# Side-chain replacements in a minibinder for a GNAT acetyltransferase

The target is a GNAT family N-acetyltransferase from Acidimicrobiales, possibly one domain of a larger protein. Its site combines helices, strands and a loop, mixing polar and hydrophobic side chains.

Target sequence: MNSNFSSLEPLDQNHLVDQFNSGEAEFDDWLRQSAWRNQAAGFSRTYVTTDGSRVVGFHSVSAFALLRADATGRARRQGPGQIPAILLGRLAVDREAQGQGIGAGLLRHAMELAVAASETIGVRMLVVTALRPEAADFYQRFGLTASPTNALDLMITVADIQASM

Starting 68-residue binder: MKSAQELLSKAPIPIYLALIDFLVDRGYTPSSKISKEEIDELISDLENIKPNEYFYRDEIIEFLKSLK

Structure prediction before any mutation:
């Protein structure tokens, strides 16, 4: 990660989000209009990295119950009908900050959150949704595997995260 | 009666994400209990929005109907 950017921290009201432009208007608009309210309501937690106070990257995670039919590997064959998971629903990097490893850092942080959650509550998997096939390629490079029922939903077990260190 | 989180967990992920925003606008939290009558009200509210004015509107309506 570039040394000019902050460590990941929870979104707060002092963060400047107005000029965030990842190239995906849906994610940009969500950060500006919805992220704080979703967090305050308890549906999600949003983490940011900043240049000064300006947000240049974010991800959002939430509790999720993955249908076993949508799961991959052993999780699909074993366990309950719903698999407790962490959903990484949104991950975006400002266009002017792209190409500097911020996206990988955001994903690693989400993986660390899933591991930490598994140590206190029953969480078995990290699940992500890719907006486009190019984003799915990014996640697959980090060991996530596409769902058999939806190629843009990708997942990795906490055990496999821990094995990758 | 099921919580908002339990209902959301049954949805495909794009619908899950879009429905959260709709629920937040109406004051729900993950632990909010949602009755079958409230599901009907959510459906009615969505039906009153033009189809191209809410992302995944039709898919959310179909999902909510499947819960009844």

All structures and binding effects here are model predictions, not experimental findings. Each round alters the current lead, the best binder so far, and only improvements are carried forward.

## Round 1: aspartate 25 to alanine

Asp25, on the binder's second helix, forms a salt bridge with the target's Arg37. The predicted effect of replacing it is essentially nothing, so aspartate stays. Alanine only grazes Arg37, suggesting the bridge contributes little.

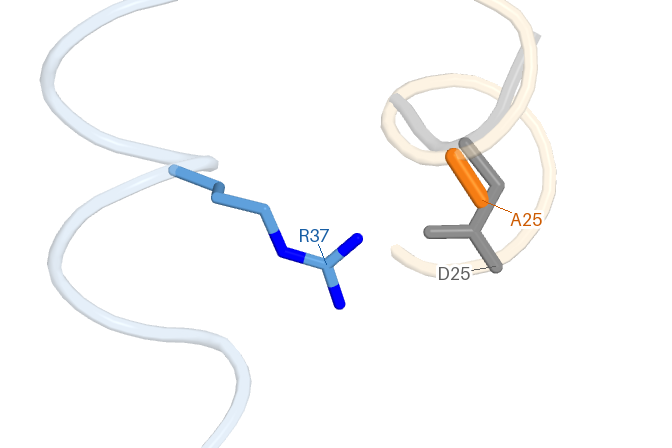
Aspartate 25 to alanine beside Arg37, with the old side chain gray, the new one orange and target residues blue. In every panel, a dashed line is a polar contact in that particular model; some don't hold up in repeat predictions, and the text doesn't count them.

## Round 2: aspartate 21 to histidine

Asp21, on the same helix, hydrogen bonds to the target's Trp30 and Asn38. The variant is expected to fall far short of the current lead. It has no reliable pose, perhaps because a bulky ring cannot reproduce the small carboxylate's bonds.

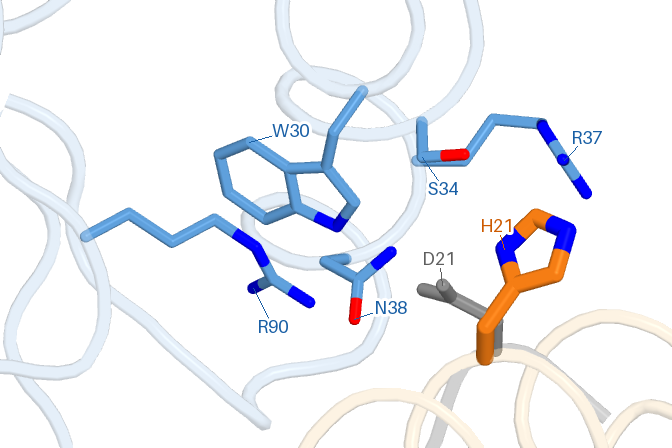
Aspartate 21 to histidine, overlaid on the earlier pose, near the target's Trp30, Asn38 and Arg90.

## Round 3: tyrosine 16 to glutamate, leucine 23 to valine

In the second helix, Tyr16 hydrogen bonds to the backbone of the target's Ala63 and rests against Phe64 and Leu87, while Leu23 makes no lasting contact. Incorporating both replacements reduces predicted affinity. The binder's placement becomes uncertain. Charge may suit that hydrophobic patch poorly, though valine could share the blame.

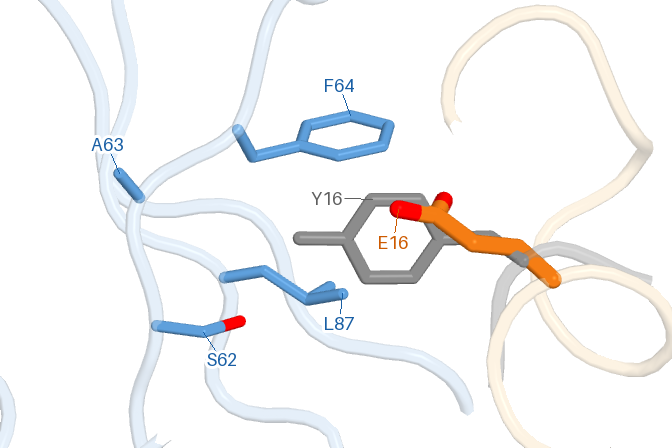
Tyrosine 16 to glutamate near the target's Ala63, Phe64 and Leu87.

## Round 4: tyrosine 16 to methionine

Tyr16, with those same contacts, now changes alone. The computed verdict is a large improvement, making this the current lead. Methionine keeps only the Phe64 contact, and the binder's Ile13 leaves the target's Asp153. A flexible, nonpolar chain may fit more comfortably than a rigid ring, even without the hydrogen bond.

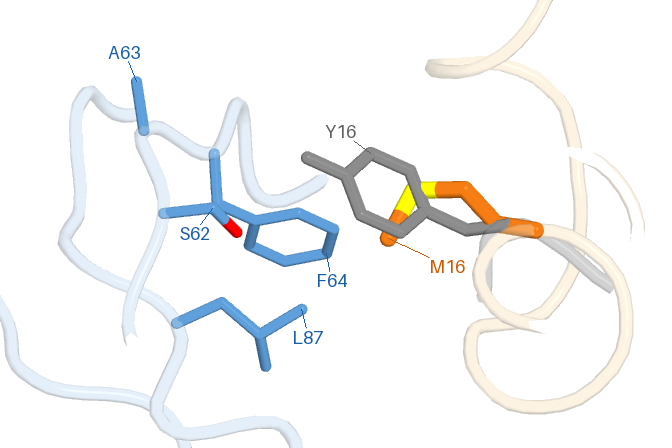
Tyrosine 16 to methionine near the target's Ala63, Phe64 and Leu87.

## Round 5: tyrosine 28 to methionine, proline 30 to phenylalanine

In a binder loop, Tyr28 brushes the target's Ala41 and Phe43, and Pro30 lies against Gly42 and Phe43. The pair greatly weakens predicted binding. No dependable pose emerges; either replacement might distort the loop.

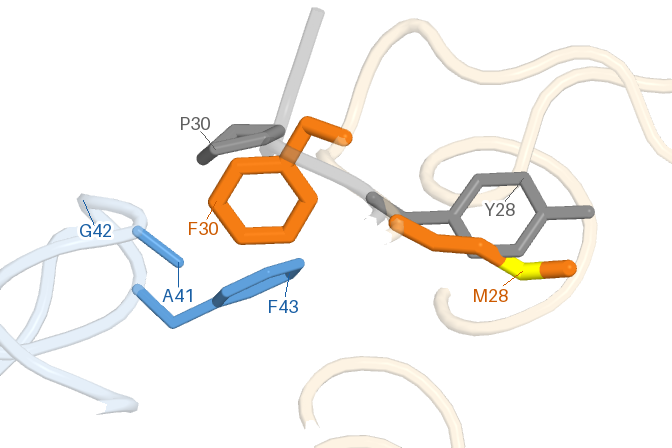
Tyrosine 28 to methionine and proline 30 to phenylalanine near the target's Ala41, Gly42 and Phe43.

## Round 6: phenylalanine 55 to leucine

Phe55, in a later binder loop, leans on the target's Glu26. The leucine variant is expected to surpass the current lead, and takes its place. Leucine touches the same residue, so the contacts leave the gain unexplained.

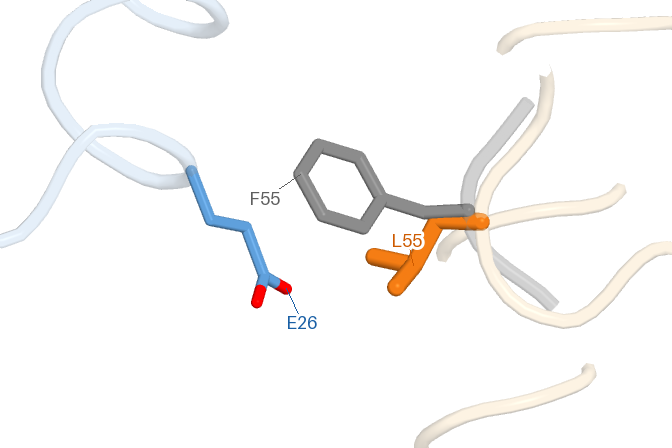
Phenylalanine 55 to leucine beside the target's Glu26.

## Round 7: proline 30 to aspartate

The binder's Pro30 sits against the target's Gly42 and Phe43. Incorporating aspartate sharply reduces predicted affinity. Both contacts survive, and the target's Ala41 gains a backbone hydrogen bond with Asp30 and a contact with the binder's Thr29. Losing proline's rigid, nonpolar ring probably outweighs these additions.

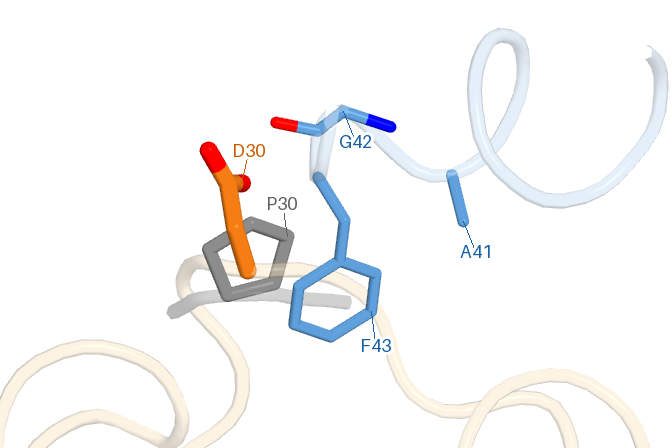
Proline 30 to aspartate near the target's Ala41, Gly42 and Phe43.

## Round 8: valine 24 to alanine

Val24, on the second helix, touches the target's Arg37, Asn38, Ala41 and Phe43. With alanine, the computed verdict is impairment. The Ala41 contact disappears, although the binder's Asp25 now also rests against Arg37. With these neighbours, the smaller side chain may leave a gap.

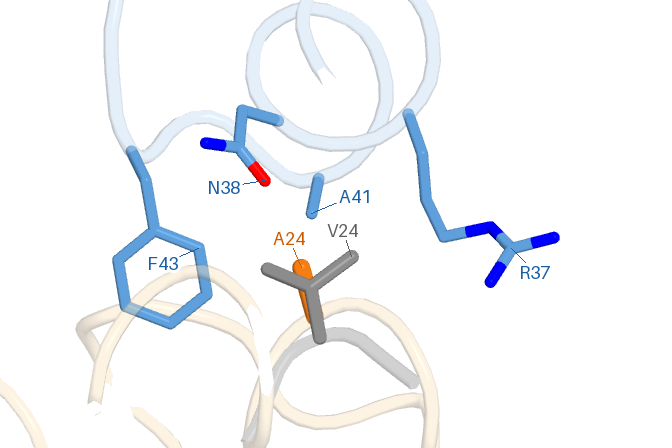
Valine 24 to alanine among the target's Arg37, Asn38, Ala41 and Phe43.

## Round 9: isoleucine 20 to asparagine

Ile20, one turn earlier, contacts the target's Phe43. The replacement lowers predicted binding considerably. Asparagine retains that contact and hydrogen bonds to the target's Asn38, while the binder's Val24 loses Ala41. Its amide may fit awkwardly beside the aromatic ring.

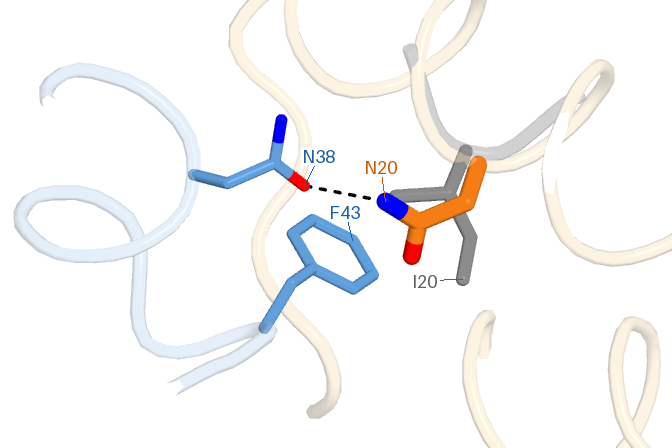
Isoleucine 20 to asparagine near the target's Asn38 and Phe43.

## Round 10: leucine 17 to alanine, aspartate 25 to glutamate

On the second helix, Leu17 meets the target's Gly89 and Asp25 pairs with Arg37. This variant is expected to trail the current lead by a wide margin. Its pose is unresolved. Since position 25 tolerates alanine, losing leucine's bulk is the likelier cause, though neither replacement is tested alone.

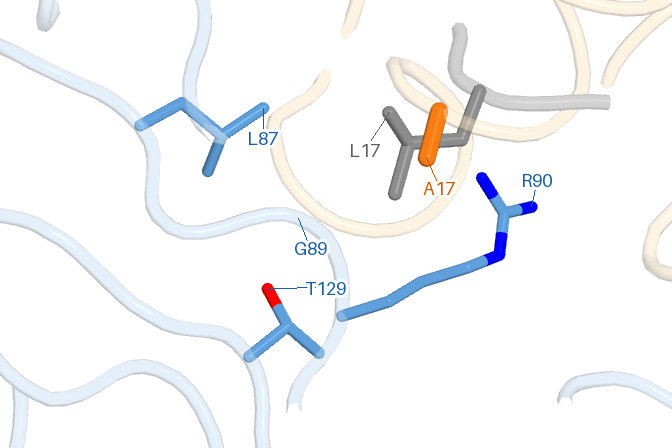
Leucine 17 to alanine near the target's Gly89 and Arg90.

## Round 11: alanine 4 to valine, proline 14 to glycine

Ala4, on the first helix, skims the target's Phe43; Pro14, early in the second, has no persistent contact. Together the replacements cut predicted affinity steeply. No convincing pose remains. Valine might crowd the interface, or glycine might loosen the helix.

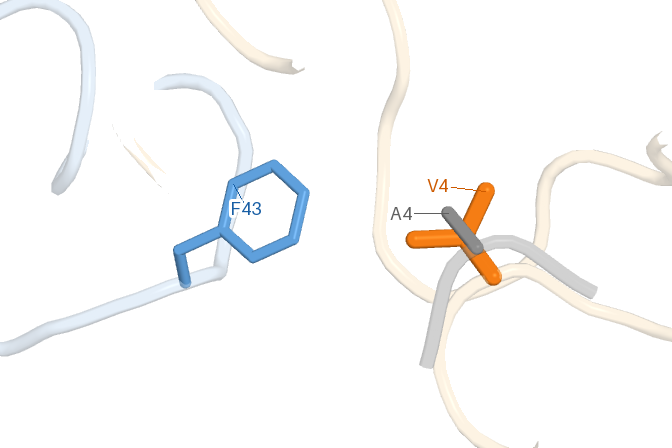
Alanine 4 to valine beside the target's Phe43.

## Round 12: valine 24 to leucine, tyrosine 28 to isoleucine

The binder's Val24 touches the target's Arg37, Asn38, Ala41 and Phe43, the last two also grazed by the binder's Tyr28. The computed verdict is severe impairment. The complex is poorly defined, possibly because leucine overfills the space or the loop needs its tyrosine.

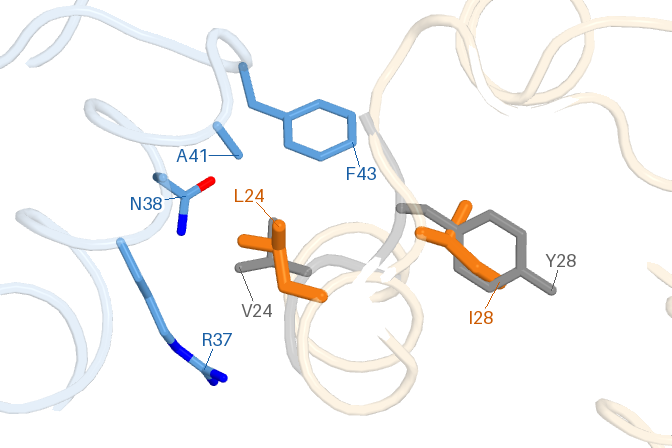
Valine 24 to leucine and tyrosine 28 to isoleucine near the target's Arg37, Asn38, Ala41 and Phe43.

## Round 13: alanine 4 to tyrosine

The binder's Ala4 only just reaches the target's Phe43. Tyrosine makes predicted binding much weaker. With no trustworthy pose, the reason is uncertain, but this and the valine variant suggest little spare room.

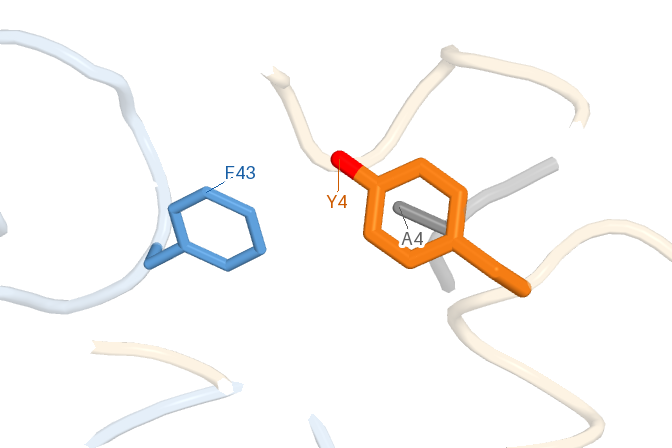
Alanine 4 to tyrosine beside the target's Phe43.

## Round 14: aspartate 21 to glutamine

In the current lead, Asp21 hydrogen bonds to the target's Trp30 and Asn38 and also forms a salt bridge with Arg90. The variant is expected to bind far less well. As with histidine, no firm pose appears, suggesting that aspartate's charge and short reach matter.

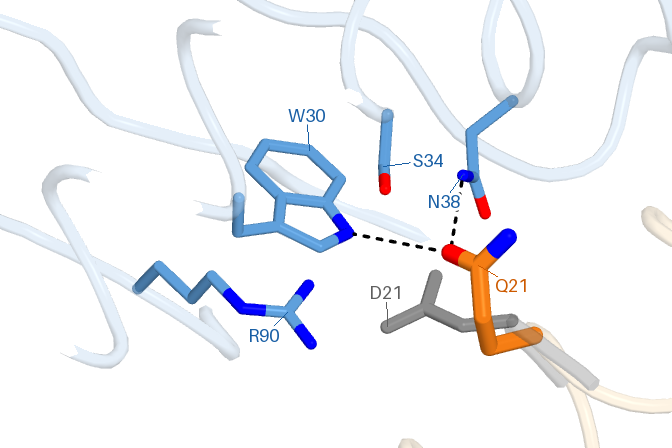
Aspartate 21 to glutamine near the target's Trp30, Asn38 and Arg90.

## Round 15: isoleucine 20 to serine, valine 24 to alanine

The binder's Ile20 and Val24 both touch the target's Phe43, and Val24 also meets Arg37, Asn38 and Ala41. Incorporating both replacements boosts predicted affinity, and the variant becomes the current lead.

Serine hydrogen bonds to the target's Asn38 and contacts Phe43. Ala24 keeps only Phe43, which the binder's Ala4 and Leu23 now also press against. Two small side chains may let the binder settle around that ring. Because alanine 24 alone is unfavorable and serine is untested alone, the credit belongs to the pair.

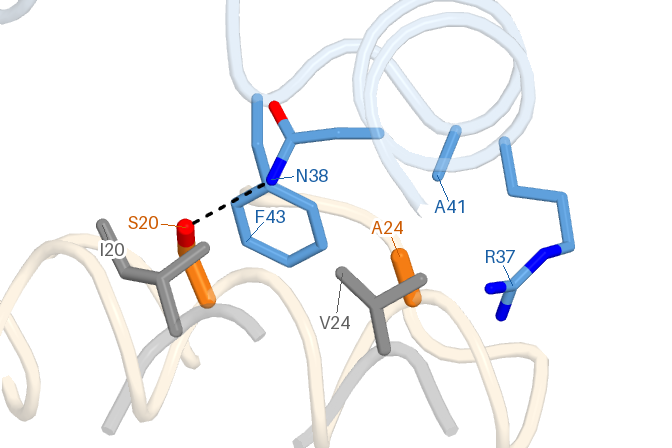
Isoleucine 20 to serine and valine 24 to alanine near the target's Arg37, Asn38, Ala41 and Phe43.

## Round 16: leucine 23 to arginine

The binder's Leu23 now lies against the target's Phe43. With arginine, the computed verdict is a large impairment. Arg23 still reaches Phe43, but the binder's Ala4 and Leu8 lose it, and Ser20 loses its bond to Asn38. The binder's Gln5, Glu6 and Ser9 gain contacts with the target's Ala63, Gln82 and Phe64, respectively. The long, charged chain seems to displace the first helix from the hydrophobic cluster.

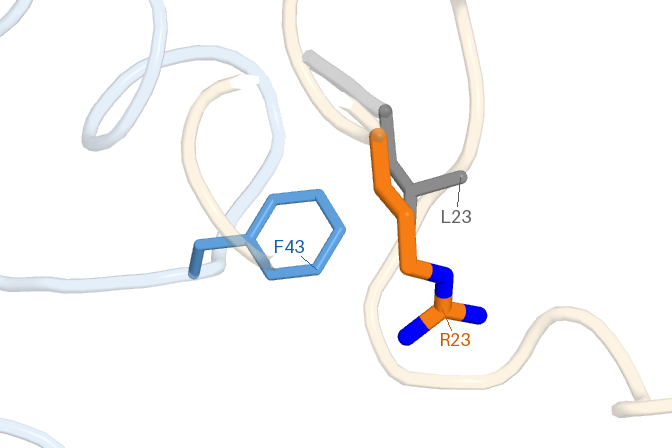
Leucine 23 to arginine beside the target's Phe43.

## Round 17: methionine 16 to phenylalanine, leucine 17 to alanine

The binder's Met16 touches the target's Phe64, and Leu17 touches Arg90. The pair markedly reduces predicted binding. Phe16 spreads across the target's Ser62, Phe64 and Leu87, while Ala17 scarcely reaches Asn38 and Arg90. The binder's Ile13 trades the target's Leu87 and Thr129 for Val127 and Asp153. The ring may shift the helix, or alanine may leave a cavity.

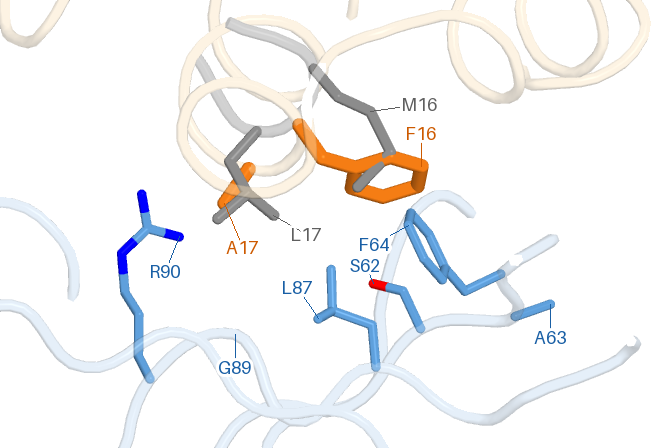
Methionine 16 to phenylalanine and leucine 17 to alanine near the target's Ser62, Phe64, Leu87 and Arg90.

## Round 18: serine 20 to asparagine

The binder's Ser20 hydrogen bonds to the target's Asn38 and touches Phe43. The variant is expected to fall well behind the current lead. Asparagine keeps Phe43 but loses the bond, and the binder's Ala4 leaves Phe43. As in round 9, the amide seems a poor fit.

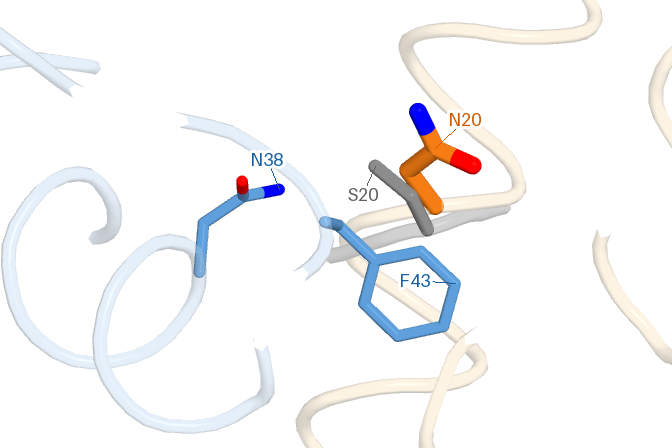
Serine 20 to asparagine near the target's Asn38 and Phe43.

## Round 19: aspartate 25 to lysine, proline 30 to valine

The binder's Asp25 pairs with the target's Arg37, and Pro30 rests on Gly42 and Phe43. Incorporating both replacements greatly reduces predicted affinity. Lysine lies against Arg37, while valine keeps proline's contacts and adds a backbone bond to the target's Ala41. The binder's Asp21 swaps the target's Trp30 and Arg90 for Ser34, and Ser20 loses its bond to Asn38. Charge repulsion, a looser loop or both may disturb this polar network.

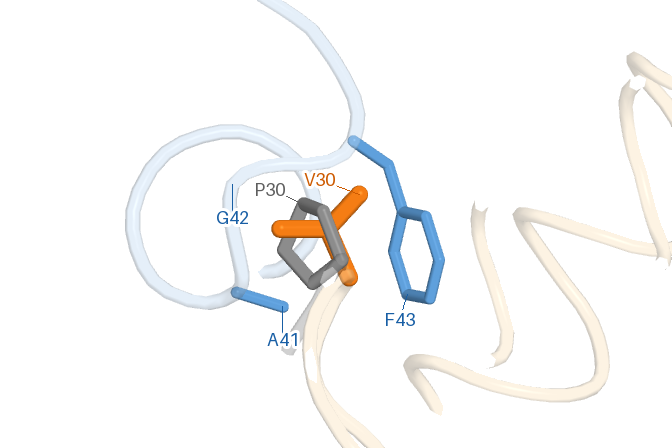
Proline 30 to valine near the target's Ala41, Gly42 and Phe43.

## The final design

The best design comes from round 15 and carries tyrosine 16 to methionine, isoleucine 20 to serine, valine 24 to alanine and phenylalanine 55 to leucine. It is predicted to bind far better than the start, with a confidently modelled interface.

Final sequence: MKSAQELLSKAPIPIMLALSDFLADRGYTPSSKISKEEIDELISDLENIKPNEYLYRDEIIEFLKSLK

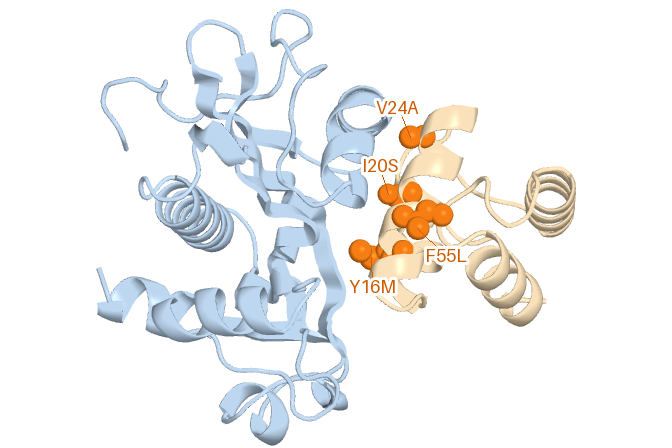
The final complex, with the target pale blue, the binder pale orange and side chains differing from the start as orange spheres.

## What this target wants

The predictions favor surrounding the target's Phe43 with the binder's Ala4, Leu8, Leu23, Ala24 and Pro30, alongside a small Ser20 that bonds to Asn38 and is best introduced together with Ala24. They favor aspartate at 21, engaging the target's Trp30, Asn38 and Arg90, whereas Asp25's salt bridge appears dispensable.

On the target's strands, the preferred arrangement is nonpolar: flexible Met16 against Phe64, Ile13 against Phe64, Leu87 and Thr129, and probably Leu17 against Arg90. Leucine suits binder position 55 better than phenylalanine.

The predictions disfavor bulk at binder position 4, asparagine at 20, histidine or glutamine at 21, arginine at 23 and loss of Pro30. Here, an added contact is no guarantee of better predicted binding.